The target was archease from Thermoprotei, possibly just one domain of the protein, and the binder was a 122-residue nanobody (VHH).

Target sequence: MSDIEDSLNKIKELEHTADVLYEITADDLLELFELAAISMFNTMTDIKKVVPRDCKEISAEGFDLENLLYRWLENLLIDHDLTGYVYSKIMQLNMTIFREDRSEKMILRGVVCGEKFDRERHEARLVVKAVTYSQMFIHRTSDGRWRTYIVYDI

Starting nanobody: DVQLVESGGGSVQAGGSLRLSCAASGRTSDIYALAWFRQAPGKEREFVVAILRDTGATSYADSVKGRFTISVDNAKDTVYLQMNSLKPEDTAVYYCAAKTFPGFSGSEYQYWGLGTQVTVSS

The site centred on the target's helical stretch from I78 to T83, with M44, K56, V86 and F117 nearby. At the start, the binder's A50, L52 and S59 in CDR2 gathered around target L82, while its Y32 in CDR1 and K99 and G103 in CDR3 hydrogen-bonded to target D81. Numbering is sequential along each chain and follows no antibody scheme.

All structures and outcomes here came from computational prediction, and none was confirmed by experiment. Each candidate was compared with the parent sequence, meaning the best design up to that point.

## Candidate 1: G106S

The computed result for G106S was weaker binding. The binder's G106, in CDR3, had no steady contact with the target, and the serine version could not be placed with confidence. The loop may have needed glycine's flexibility in this sequence, but the contacts offered no explanation.

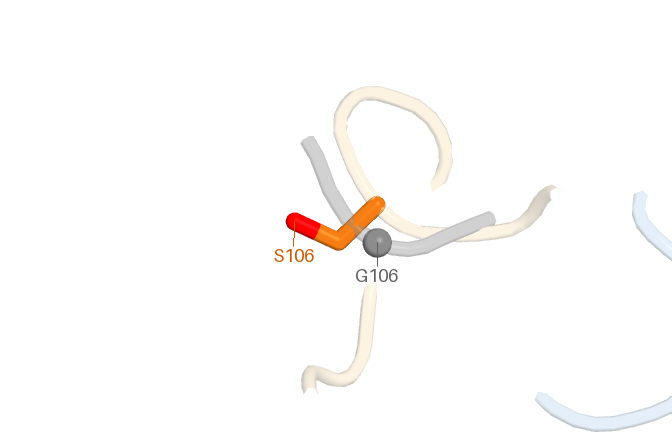
G106S is shown with no target residue close enough to draw; in all close-ups the old side chain is gray, the new one orange and target residues blue. In every panel, a dashed line is a polar contact in that particular model; a bond that most other predictions lack is treated as absent in the text.

## Candidate 2: G103P

For G103P, the prediction was that binding went sharply down. The binder's G103 had hydrogen-bonded through its backbone to target D81, and the mutant had no reliable pose. Proline lacks an amide hydrogen and restricts the backbone, either of which could have disrupted that bond.

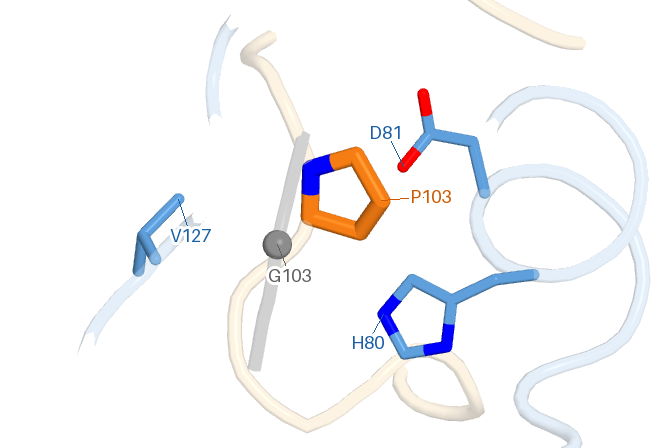
G103P is shown with target H80, D81 and V127.

## Candidate 3: F104G, S105L, Q110D

Following F104G, S105L and Q110D, the binder was predicted to bind more strongly. Its F104 had lain against target M44, H80, V86, F117 and A124, whereas G104 only grazed V127. The previously uninvolved position 105 took over: L105 packed against target M44, F117 and A124, and its backbone hydrogen-bonded to R119. Position 110 made no steady contact before or after, and binder D62 newly met target K56.

In effect, the hydrophobic anchor of CDR3 moved along by one residue. Leucine plausibly suited this largely nonpolar patch, with glycine giving the loop room to turn, although no mutation was tested alone. This became the parent sequence.

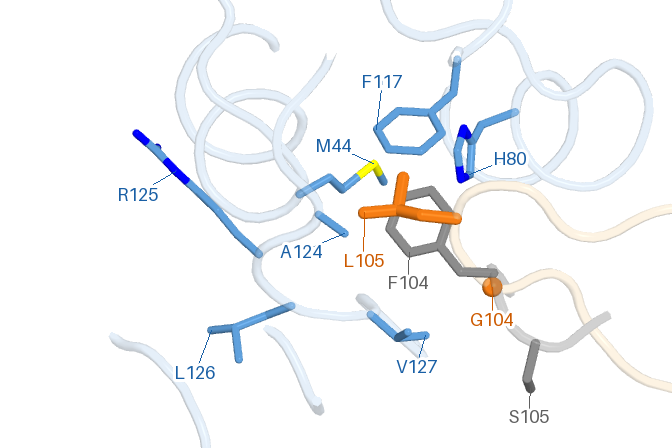
S105L and F104G are shown, with the old binder overlaid on the new pose, near target M44, H80, F117, A124 and V127.

## Candidate 4: Y32N, L105Y, G106F

With Y32N, L105Y and G106F, the modelled binder held the target far less firmly, and its position was uncertain. Binder Y32 had hydrogen-bonded to target D81, L105 had occupied the M44/F117 patch, and G106 had brushed F117 and R119. Asparagine may have been too short to reach D81, or the neighbouring aromatic rings may have crowded the loop.

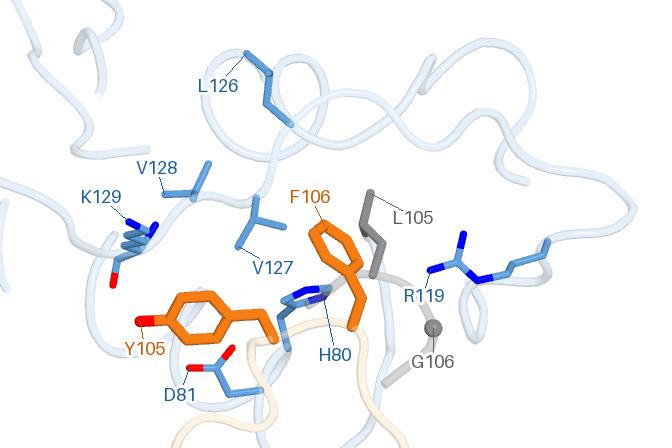
L105Y and G106F are overlaid on the parent pose near target H80, D81, R119 and L126.

## Candidate 5: D54A

With D54A included, the binder was expected to outbind the parent sequence. This CDR2 position had no steady target contact as either residue. Elsewhere, binder K99 gained a salt bridge to target D81, and L105 picked up H80 while losing A124. Removing a negative charge may have eased the approach to the acidic D79 and D81, but any such effect was indirect. D54A was carried forward.

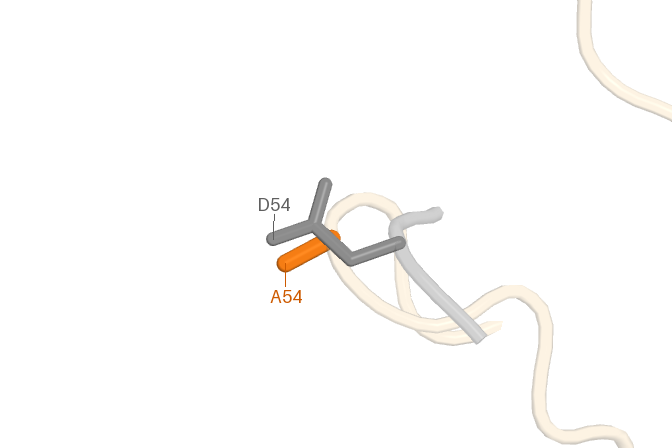
D54A is shown with no target residue close enough to draw.

## Candidate 6: A57L, K99R

A57L with K99R was a large predicted regression, with no dependable pose. The binder's A57 had rested on target I78, and K99 had made both a backbone hydrogen bond and a salt bridge with D81. Leucine may have overfilled the space beside I78, while arginine kept the charge but changed its reach and shape. Either could have been responsible.

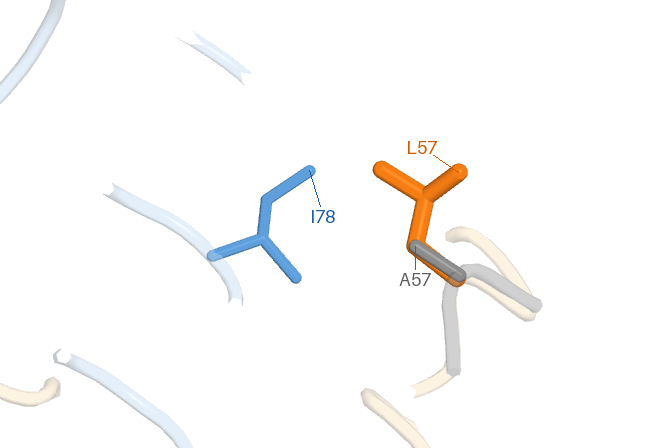
A57L is shown with target I78.

## Candidate 7: L52I, G106S

L52I with G106S gave tighter computed binding. Binder I52 packed against target L82 just as leucine had, and S106 gave up the glycine's faint contact with F117. The branching of isoleucine may have fitted L82 better, though the contacts showed no clear gain. G106S had been unfavourable in the starting design, so either isoleucine outweighed it or the altered CDR3 now accommodated it. Both mutations joined the parent sequence.

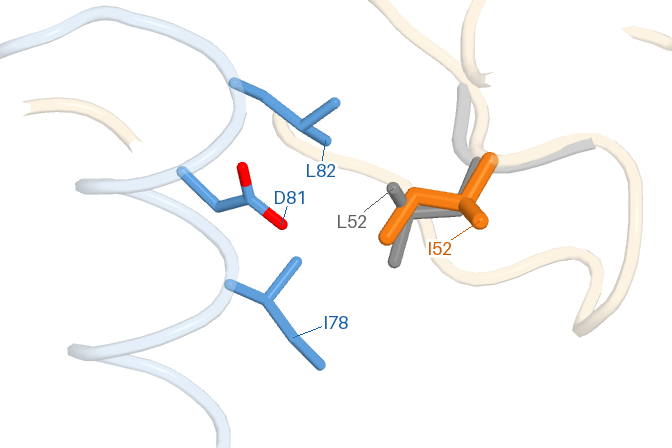
L52I is shown with target I78, D81 and L82.

## Candidate 8: D30S, P102G, L105G

The prediction for D30S, P102G and L105G was a steep drop in binding. Binder position 30 stayed clear of the target, and position 102 lost only a glancing contact with D81. G105, however, merely brushed target R119 where leucine had packed against M44, H80 and F117. The backbone bond from binder G103 to D81 also disappeared. Losing the hydrophobic anchor seemed the likeliest cause, perhaps compounded by a floppier loop.

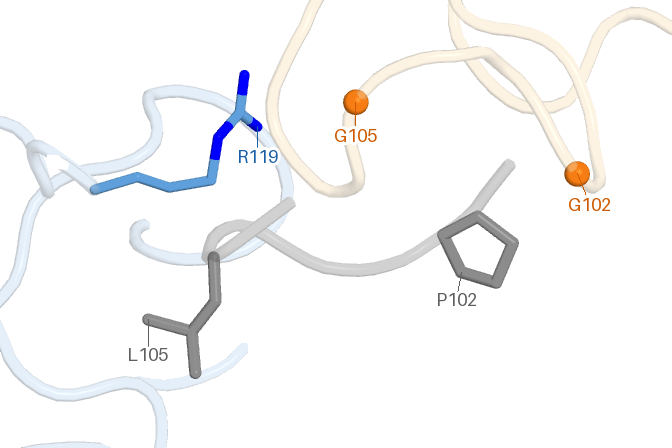
L105G and P102G are shown, with the old binder overlaid on the new pose, near target R119.

## Candidate 9: I52L, G104F, L105S

After I52L, G104F and L105S, the binder was modelled as binding far more weakly, without a trustworthy pose. These mutations restored the starting residues. In the parent sequence, I52 had contacted target L82, G104 had formed a backbone hydrogen bond to H80, and L105 had covered the nonpolar patch. As in candidate 1, F104 and S105 sat next to S106, hinting that this serine suited the older loop poorly.

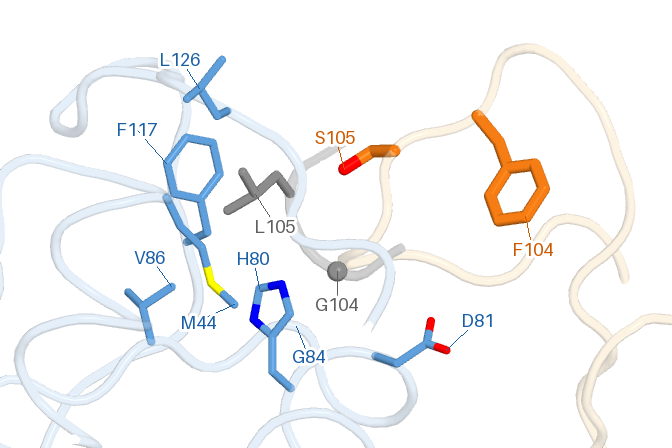
L105S and G104F are overlaid on the parent pose near target M44, H80, V86 and F117.

## Candidate 10: A57V, T58D, G104S

Carrying A57V, T58D and G104S, the binder had a much looser predicted hold and no convincing placement. Its A57 had packed against target I78, T58 had skimmed I78 and L82, and G104 had bonded to H80. Valine added bulk, aspartate put a charge beside nonpolar residues, and serine narrowed the backbone's options. Their effects could not be separated.

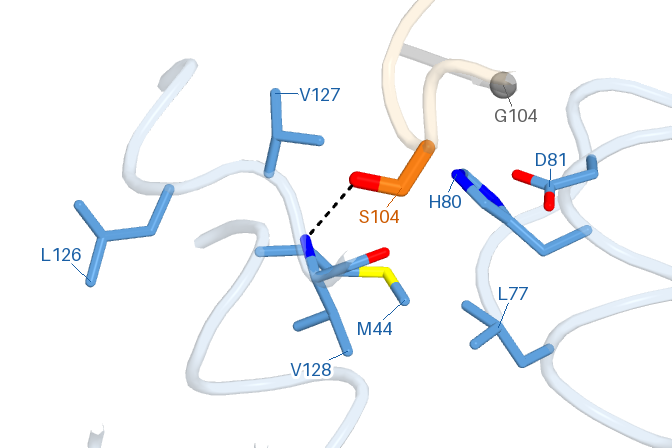
G104S is shown with target M44, L77, H80 and D81.

## Candidate 11: S59D, G103S, L105R

A binder with S59D, G103S and L105R was expected to fall far short of the parent sequence, and its pose was unresolved. Binder S59 had hydrogen-bonded to target K56 and D79 while touching L82. Aspartate might suit K56 but would probably repel D79. Meanwhile, G103S altered a residue whose backbone bonded to D81, and L105R brought a charge to the M44/F117 patch.

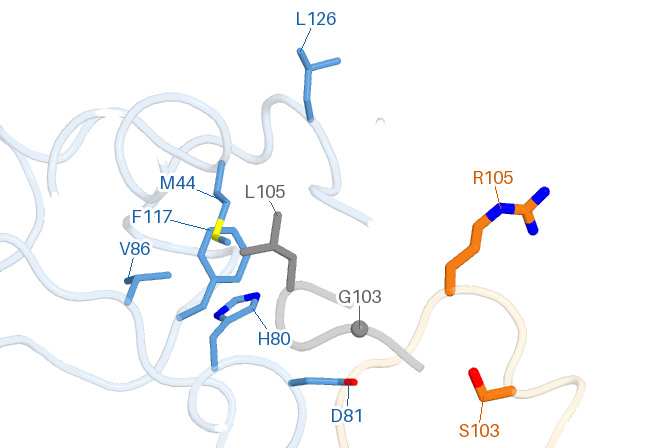
L105R and G103S are overlaid on the parent pose near target M44, H80, D81 and F117.

## Candidate 12: I52L, Y109K

I52L with Y109K marked a major predicted step back, with no reliable binding geometry. Both binder positions had engaged target L82, I52 by packing and Y109 by a hydrogen bond to its backbone. Since earlier designs had docked with L52, suspicion fell more on the flexible, charged lysine replacing tyrosine, though that change was not isolated.

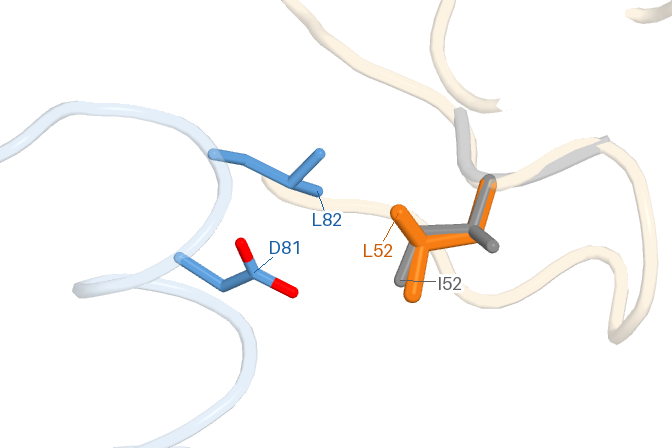
I52L is overlaid on the parent pose near target D81 and L82.

## Candidate 13: S107A

Computed binding was essentially unaltered by S107A. Neither residue at this CDR3 position contacted the target steadily, so the hydroxyl appeared dispensable. Binder K99 lost its hydrogen bond to the D81 backbone but kept the salt bridge. The mutation was not retained.

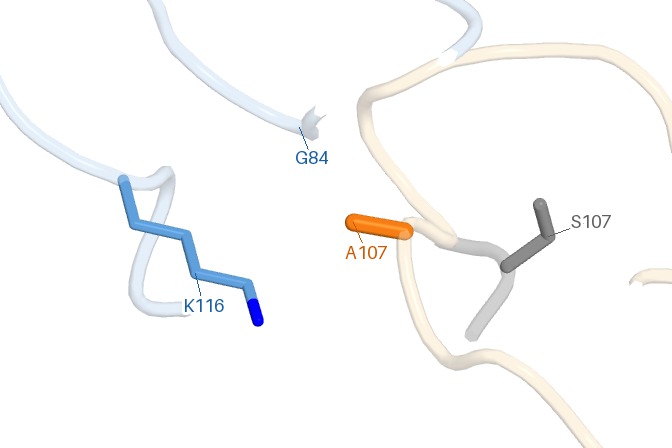
S107A is shown with target G84 and K116.

## Candidate 14: A50M, K99H, L105V

For A50M, K99H and L105V, predicted binding was down heavily, and the complex could not be modelled confidently. Binder A50 had sat against target L82, where methionine probably lacked room. Histidine, shorter and mostly uncharged, was unlikely to reproduce the salt bridge from K99 to D81. Valine may also have fallen short of the M44, H80 and F117 surface that L105 reached.

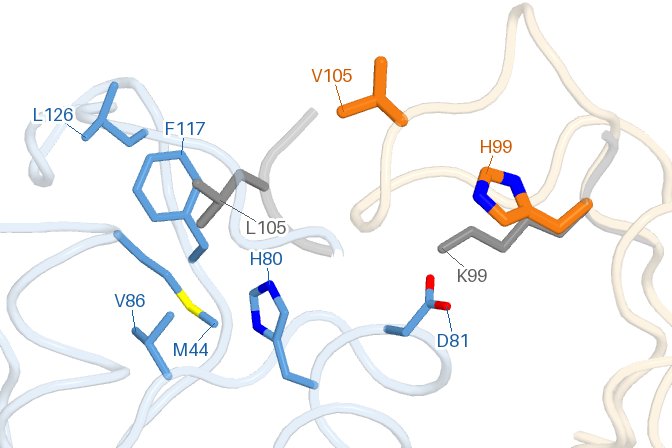
L105V and K99H are overlaid on the parent pose near target M44, H80, D81 and F117.

## Candidate 15: P102G

Following P102G, the binder was predicted to bind about as strongly as before. Glycine brushed target D81 much as proline had. Binder L105 traded H80 for A124 and V127, and S107 gained a hydrogen bond to the D81 backbone. The parent sequence was kept. That P102G was harmless alone strengthened the case against L105G in candidate 8.

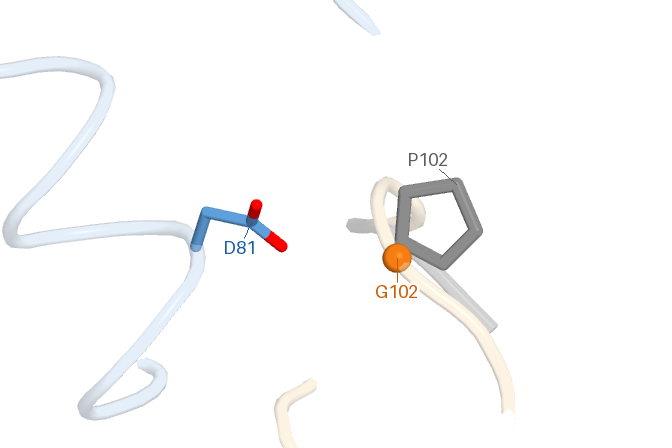
P102G is shown with target D81.

## Candidate 16: S59N, K99R, Y109W

With S59N, K99R and Y109W, the modelled binder held the target much less firmly and had no settled pose. The original residues had hydrogen-bonded to the target: S59 to K56 and D79, K99 to D81, and Y109 to the L82 backbone. Each replacement could still form hydrogen bonds but was larger, suggesting that exact geometry mattered.

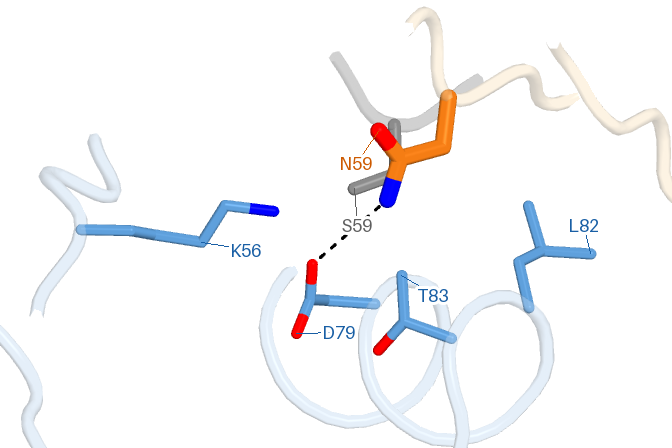
S59N is shown with target K56, D79, L82 and T83.

## Candidate 17: A33V, G103Y

With A33V and G103Y present, the binder was expected to underperform the parent sequence badly, and no clear pose emerged. Its A33, in CDR1, had only grazed target L82, while G103 had bonded to D81. Valine may have crowded L82, but the poor showing of designs with proline, serine or tyrosine at 103 suggested a need for glycine there.

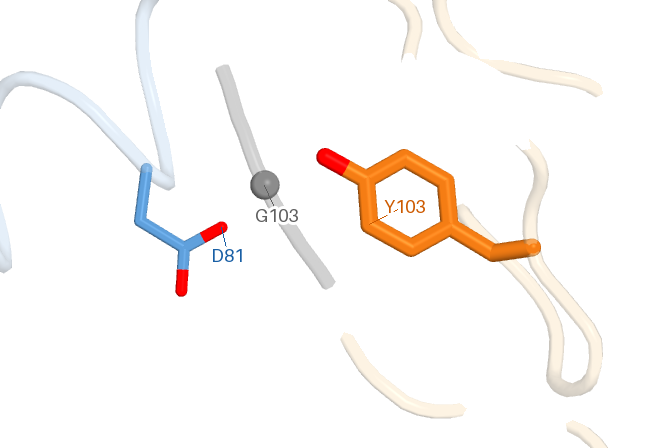
G103Y is overlaid on the parent pose near target D81.

## Candidate 18: A50V, I52W, S59M

A50V, I52W and S59M together were a severe computed regression, leaving the binder's placement uncertain. All three original CDR2 residues had packed around target L82, so enlarging them together probably closed the space it occupied. Methionine also removed the hydroxyl that let binder S59 bond to target K56 and D79.

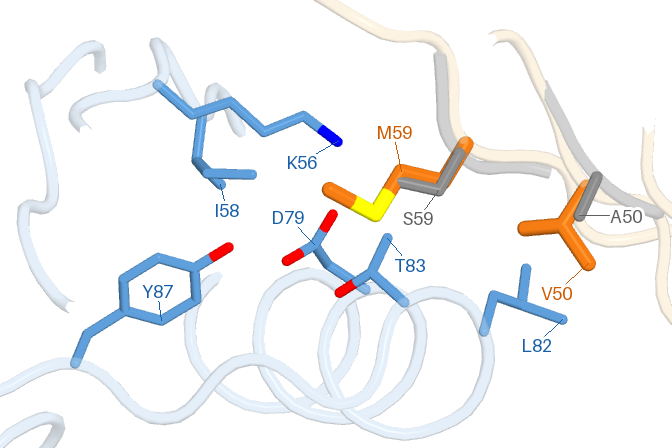
S59M and A50V are overlaid on the parent pose near target K56, D79, L82 and T83.

## What the predictions favoured

The best design was candidate 7, which carried L52I, D54A, F104G, S105L, G106S and Q110D. Its predicted binding was far better than that of the starting nanobody, and its interface was modelled with confidence.

Final sequence: DVQLVESGGGSVQAGGSLRLSCAASGRTSDIYALAWFRQAPGKEREFVVAIIRATGATSYADSVKGRFTISVDNAKDTVYLQMNSLKPEDTAVYYCAAKTFPGGLSSEYDYWGLGTQVTVSS

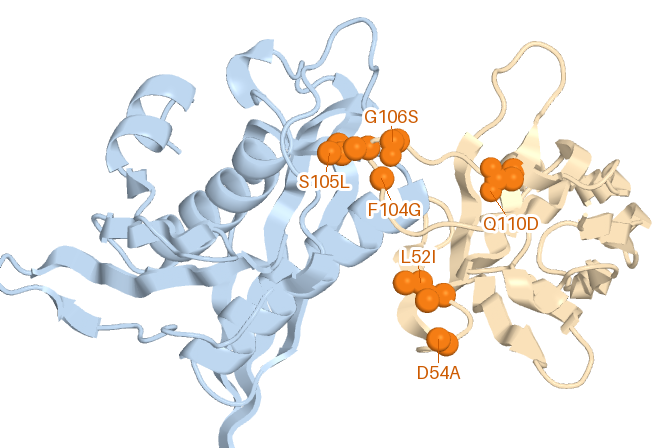
The final complex is shown with the target pale blue, the binder pale orange and side chains that differ from the start as orange spheres.

The predictions favoured a snug, modestly sized nonpolar cradle for target L82 and I78, made by binder A50, I52 and A57. A small hydroxyl at binder position 59 linked target K56 and D79, and Y109 bonded to the L82 backbone. The framework contributed too, with F47 on target T83 and Y60, D62 and K65 along the K56–E57 strand.

Target D81 was best served by binder Y32, the positive charge of K99 and the backbone of G103. Glycine at 104 bonded to target H80, and leucine at 105 covered M44, H80 and F117. Away from direct contact, alanine was preferred to aspartate at binder position 54, while 102 and 107 tolerated the small substitutions tried.

The changes to avoid, on these predictions, were replacing G103, stripping or charging the anchor at 105, adding bulk around target L82 and I78, and swapping the binder's S59, K99 or Y109, even for similar residues. Apart from G103P, those warnings rested on combined mutations, so they applied more firmly to the combinations than to any single change.